The target is large ribosomal subunit protein uL29 from Sphingopyxis alaskensis.

Target sequence: MAKTDDFKAKTDDQLAEQLGELKREAFNLRFQAATGQLEKASRVKEVRRSIARIKTVQTERARSAAK

Starting minibinder sequence: SAEELAAELLRMGDRILDDIARRDFASAWRGFNAFKRKVLAESSQLKPVDARFFLKRIPKVEDALIQLEAESRRRNNQ

Predicted complex (target, then binder):
Amino acid sequence: MAKTDDFKAKTDDQLAEQLGELKREAFNLRFQAATGQLEKASRVKEVRRSIARIKTVQTERARSAAK
Amino acid sequence: SAEELAAELLRMGDRILDDIARRDFASAWRGFNAFKRKVLAESSQLKPVDARFFLKRIPKVEDALIQLEAESRRRNNQ
Repeated sequence: MAKTDDFKAKTDDQLAEQLGELKREAFNLRFQAATGQLEKASRVKEVRRSIARIKTVQTERARSAAK
Repeated sequence: SAEELAAELLRMGDRILDDIARRDFASAWRGFNAFKRKVLAESSQLKPVDARFFLKRIPKVEDALIQLEAESRRRNNQ
């Protein structure tokens, strides 16, 4: 996965697909942390941040479409 | 919808972990059993990638519960 994510450049379908992937990863990371298997704690923060950014872009596009 | 079902299943998993953090394993096991039943009953309503993901998570969540409950009991007994 690239170091820099430009979510504003992605289509609605690409954002939805990536959001699904990130939510699945976040689920796995939470269980890895609970069982002592988490190797990169910084990835948890990155995933949460990326999810929030995608949701913001989706909300902004939904408001623009509703106008 | 498929996306809403996937989101609900993820929230159920998060609740299981919250119950574990509170050392409430009775609630955690009830939550796991509900999660397992819902995945098995409704997996056909999910996108294929999500159905495969959640079906694979059933045994992993169960193993995590067994491990974490045993670990919690050892701490309480020391």

All structures and binding effects described here are inferred by computation, not measured.

## Mutant 1: G13F

With G13F, the modelled interaction gets much weaker than in the starting design, which remains the template, the best design so far. Gly13, in binder helix 1, only grazes target Phe27 and Phe31, and with phenylalanine there the complex cannot be modelled reliably. The ring probably takes up space the target needs.

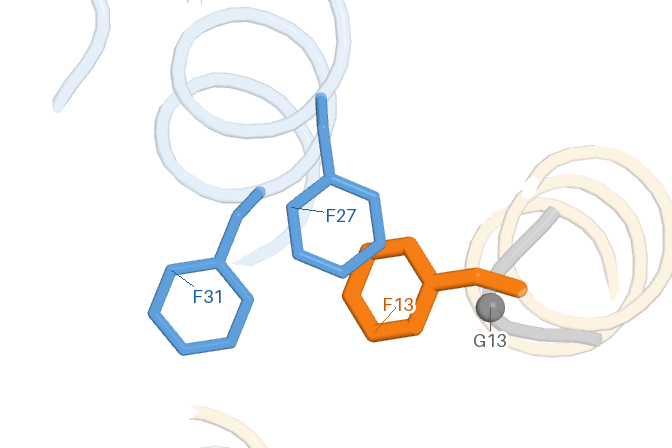
G13F beside target Phe27 and Phe31, with the old residue in gray, the new side chain in orange and target residues in blue. These views use one predicted model apiece and draw its polar contacts as dashes; the text goes by what most predictions agree on, which may be fewer bonds.

## Mutant 2: V61I

V61I comes out ahead in the prediction and becomes the template. In binder helix 3, Val61 rests against target Phe31, while isoleucine reaches target Phe27 as well. Its extra carbon plausibly fills hydrophobic space between the rings.

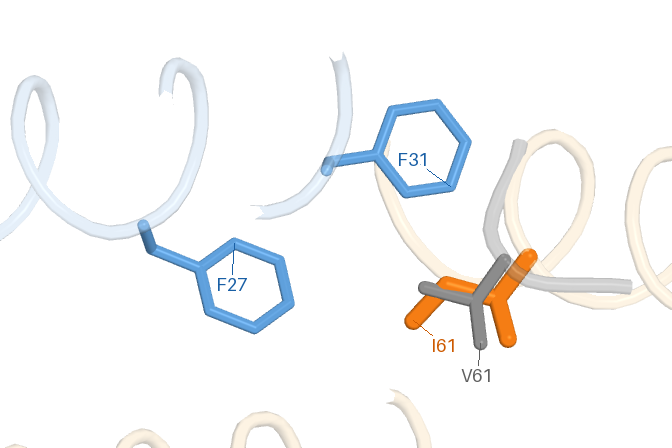
V61I with target Phe27 and Phe31.

## Mutant 3: F53H

F53H falls far behind the template in the prediction and is dropped. Phe53, in binder helix 3, lies across target Arg24, Phe27 and Asn28, whereas histidine retains only Arg24. Binder Leu17 also loses target Phe27, and binder Ala64 loses target Phe31. The smaller, more polar ring seems to cover this surface poorly.

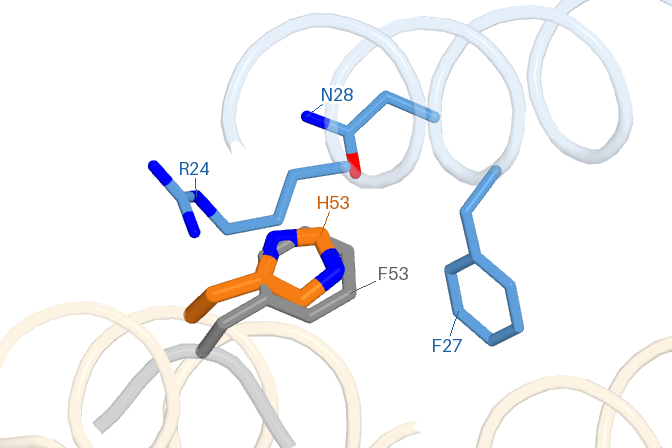
F53H with target Arg24, Phe27 and Asn28.

## Mutant 4: D14K

The modelled interaction gets stronger with D14K, which is carried forward. Asp14 in binder helix 1 forms a salt bridge with target Arg30, yet the lysine has no persistent contact. Elsewhere, binder Phe35, Gln67 and Leu68 gain contacts with target Phe27, the Thr35 backbone and Ala34, respectively, while binder Leu17 and Ala64 lose packing against the target's rings. The binder may settle differently, but the local contacts do not explain the gain.

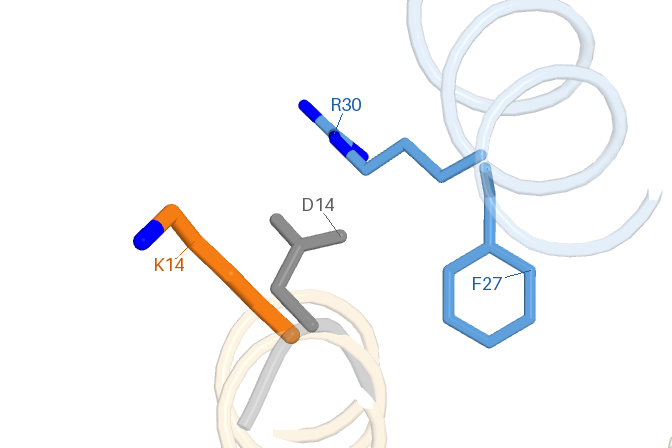
D14K with target Phe27 and Arg30.

## Mutant 5: L10Y/G13I

L10Y/G13I makes the modelled interaction far weaker, and neither substitution is kept. In the template's first helix, Leu10 sits against target Lys23 and Phe27, with Gly13 close to target Phe27 and Phe31. The mutant has no dependable bound arrangement. Crowding at position 13 would agree with G13F, though the tyrosine may also contribute.

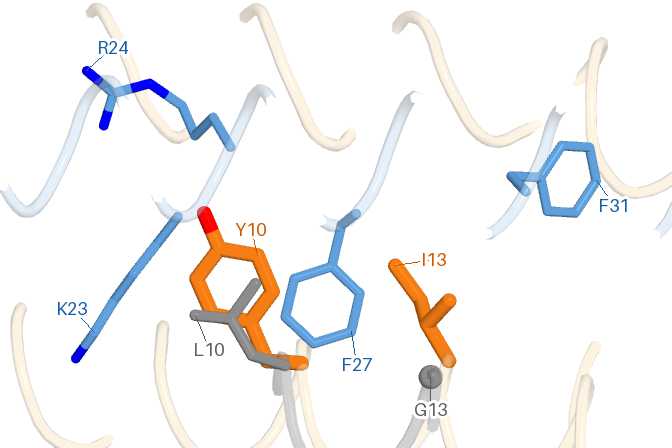
L10Y/G13I with target Lys23, Arg24, Phe27 and Phe31.

## Mutant 6: A7D/L17F

The prediction puts A7D/L17F ahead, so both helix 1 substitutions join the template. Binder Ala7 has no lasting contact, while Asp7 forms a salt bridge with target Lys23. Binder Phe17 keeps leucine's contacts with target Arg30 and Phe31 and adds Phe27. Binder Lys14, Ile20 and Lys60 gain packing, although the Gln67 hydrogen bond and the Leu68 contact with target Ala34 disappear. Charge pairing and broader aromatic packing could each help, but this mutant cannot separate them.

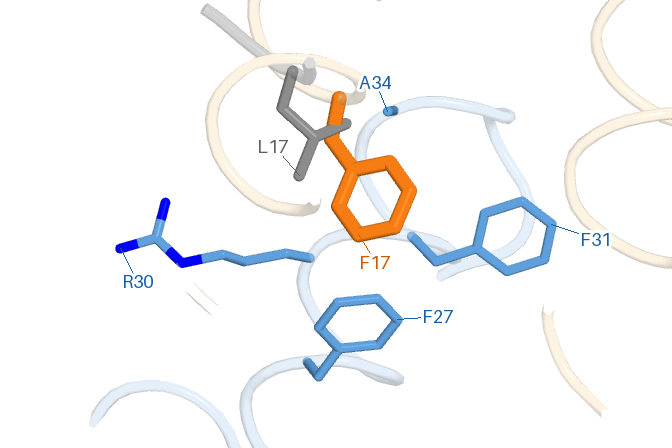
L17F with target Phe27, Arg30, Phe31 and Ala34.

## Mutant 7: I61L

I61L comes out behind in the prediction, and the template keeps Ile61. Leucine still meets target Phe31 but loses Phe27, while binder Phe17 picks up target Ala34. Since leucine and isoleucine are the same size, shape is the likely cause. Of the residues tried here, only isoleucine reaches both rings.

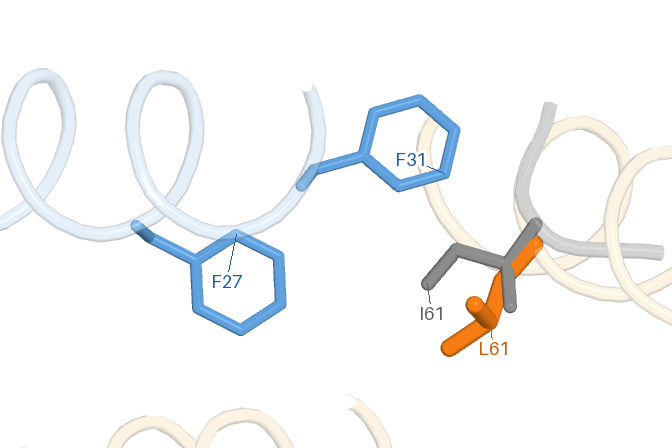
I61L with target Phe27 and Phe31.

## Mutant 8: K14Y

K14Y leaves the modelled interaction about the same, so Lys14 stays. In this template the lysine lies against target Arg30, and tyrosine extends that contact to target Phe27. The added packing brings no evident predicted benefit, suggesting that this binder position accepts quite different side chains.

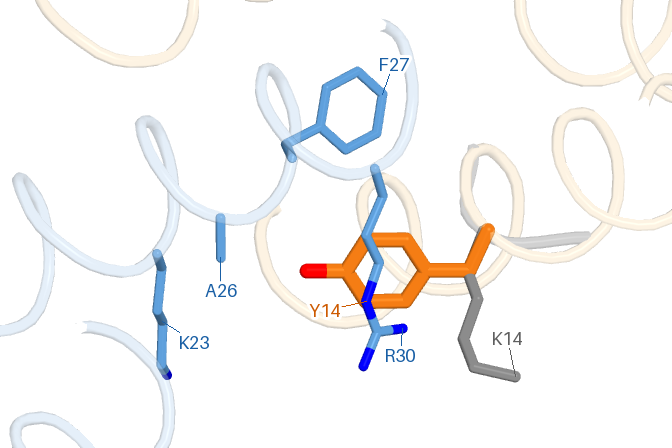
K14Y with target Lys23, Ala26, Phe27 and Arg30.

## Mutant 9: F17I/I20M

F17I/I20M finishes roughly level in the prediction and is not adopted. Binder Ile17 touches target Phe27, Arg30 and Phe31, just as phenylalanine does. Further along helix 1, Ile20 contacts target Ala34, whereas methionine only skims target Phe31 and Thr35. Binder Asp18 gains a salt bridge with target Arg30, while binder Phe35, Lys60 and Ile61 lose some packing against the target's rings. These changes may offset each other.

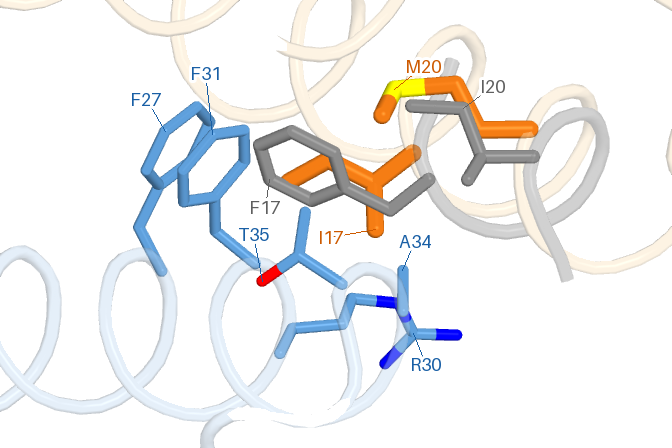
F17I/I20M with target Phe27, Arg30, Phe31, Ala34 and Thr35.

## Mutant 10: F53L

F53L weakens the modelled interaction and is set aside. Leucine preserves the contacts with target Arg24 and Phe27 but misses Asn28, and binder Phe35 and Ile61 lose touch with target Phe27. Hydrophobic character alone appears to replace only part of what the broad, flat ring provides.

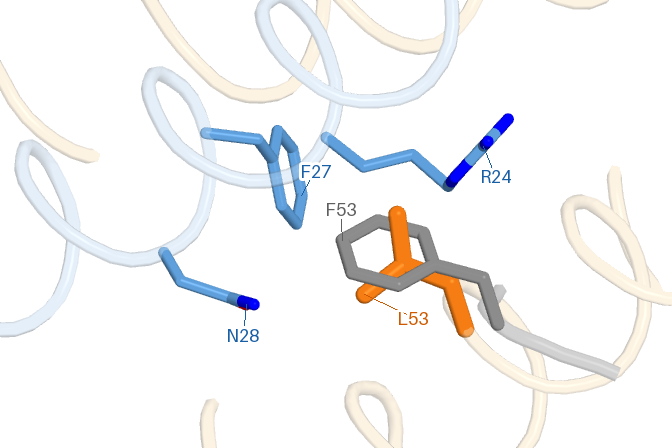
F53L with target Arg24, Phe27 and Asn28.

## Mutant 11: L10Q

The prediction hardly changes with L10Q, and the template retains Leu10. Like leucine, glutamine lies against target Lys23 and Phe27, and it adds a hydrogen bond to the Lys23 backbone. That bond may just repay the cost of moving a polar amide out of water.

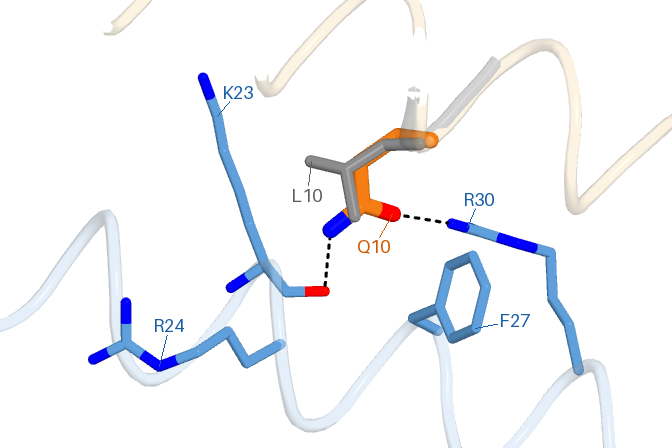
L10Q with target Lys23, Arg24, Phe27 and Arg30.

## Mutant 12: E3F

E3F is about even with the template in the prediction and is not carried forward. Near the start of binder helix 1, neither glutamate nor phenylalanine holds a contact with the target. This probably explains why so different a side chain matters so little.

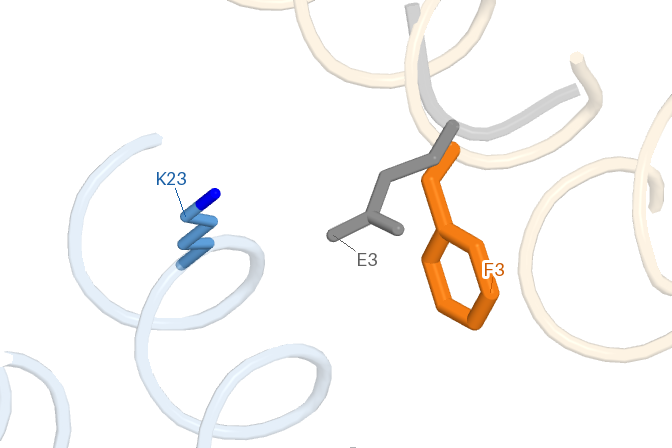
E3F with target Lys23.

## Mutant 13: F53V

With F53V the modelled interaction gets much weaker, so Phe53 remains. Valine touches target Arg24 but gives up Phe27 and Asn28, and binder Ile61 also loses target Phe27. Valine and histidine both miss that ring and cost more than leucine, which suggests that reaching it is a central role of position 53.

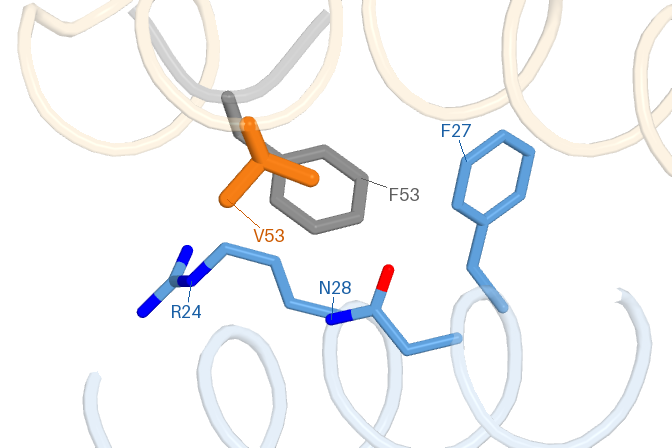
F53V with target Arg24, Phe27 and Asn28.

## Mutant 14: K60V

K60V makes no clear difference to the modelled interaction, leaving the template unchanged. Both lysine and valine meet target Phe31 from binder helix 3, so a modest hydrocarbon surface may suffice here. Elsewhere, binder Arg23 gains a hydrogen bond to the backbone of target Ala34, while binder Arg57 loses its bond to target Asn28.

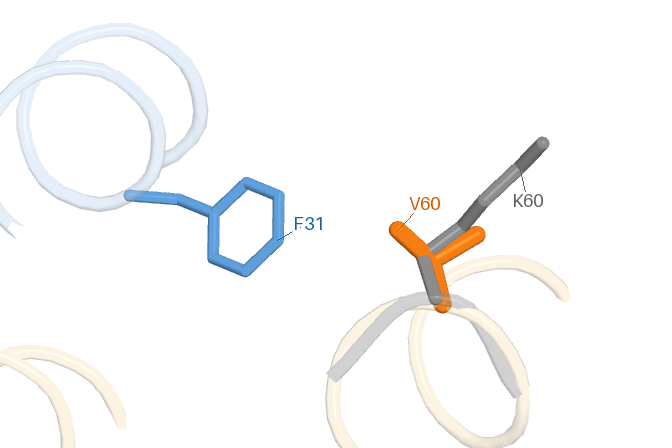
K60V with target Phe31.

## Mutant 15: G13L

G13L comes out far behind in the prediction and is rejected. Leucine presses against target Phe27, which glycine only brushes, but binder Leu10 and Phe35 lose that ring. Target Ala34 also trades its contact with binder Ile20 for one with Phe17. The new side chain seems to act as a wedge, disturbing the packing around it.

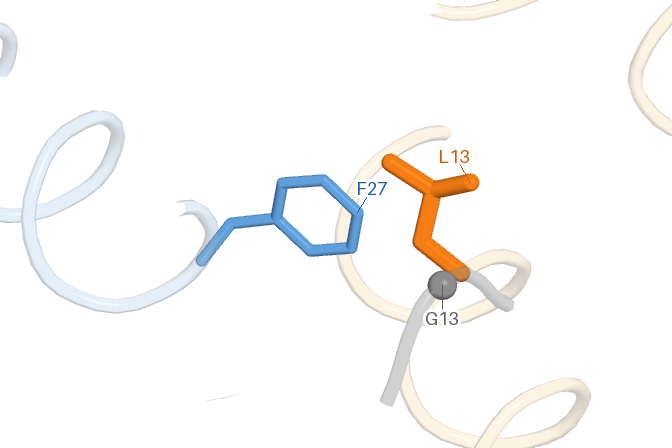
G13L with target Phe27.

## Mutant 16: R57T

The modelled interaction holds roughly steady with R57T, and Arg57 stays in the template. From binder helix 3, arginine lies against target Phe27 and hydrogen bonds to target Asn28. Threonine keeps only the ring contact, and binder Ile61 loses target Phe27. As with K60V, the Asn28 bond looks dispensable, and losing the Ile61 contact need not be costly in itself.

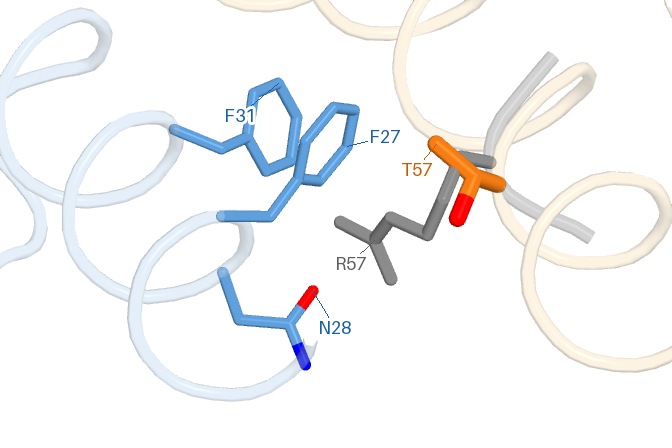
R57T with target Phe27, Asn28 and Phe31.

## The best design and what the target favors

The best design is mutant 6, which carries A7D/D14K/L17F/V61I. It comes out far ahead of the starting design in the prediction, and its interface is modelled with confidence.

Final sequence: SAEELADELLRMGKRIFDDIARRDFASAWRGFNAFKRKVLAESSQLKPVDARFFLKRIPKIEDALIQLEAESRRRNNQ

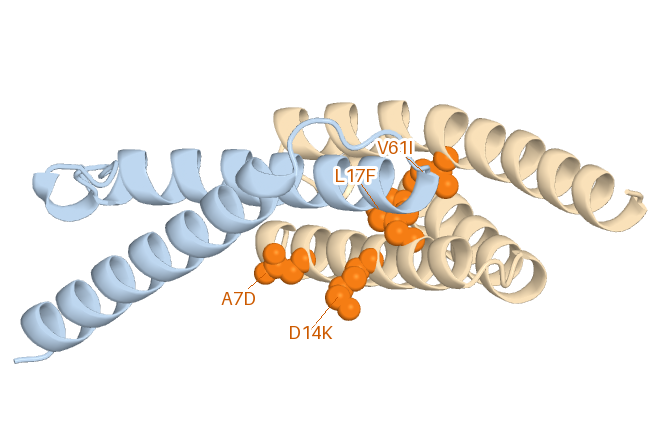
The final complex, with the target in pale blue, the binder in pale orange and the side chains of A7D/D14K/L17F/V61I as orange spheres.

The predictions favor a binder that wraps hydrophobic side chains around target Phe27 and Phe31, on the helical face running from Lys23 to Thr35. The clearest preferences are in binder helix 3, with phenylalanine at 53 spanning target Arg24, Phe27 and Asn28, and isoleucine at 61 meeting both rings. In helix 1, glycine is favored at 13, apparently because it leaves those rings room.

A hydrophobic residue at binder position 17 and an aspartate at 7, facing target Lys23, are also favored. The predicted benefit of Asp7 and Phe17 is known only as a pair, and Ile17 does about as well when accompanied by Met20. Binder Val49 and Asp50 engage target Arg24, and binder Phe35, Phe54 and Ala64 line the target's rings, but their importance is untested.

Binder positions 3, 10, 57 and 60 each tolerate the single substitution tried. At 14, the predictions prefer lysine to aspartate despite the lost salt bridge, and tyrosine matches lysine, so an extra contact is not enough to justify a substitution. The changes they disfavor are bulk at 13, valine or leucine at 61, and a smaller or more polar side chain at 53.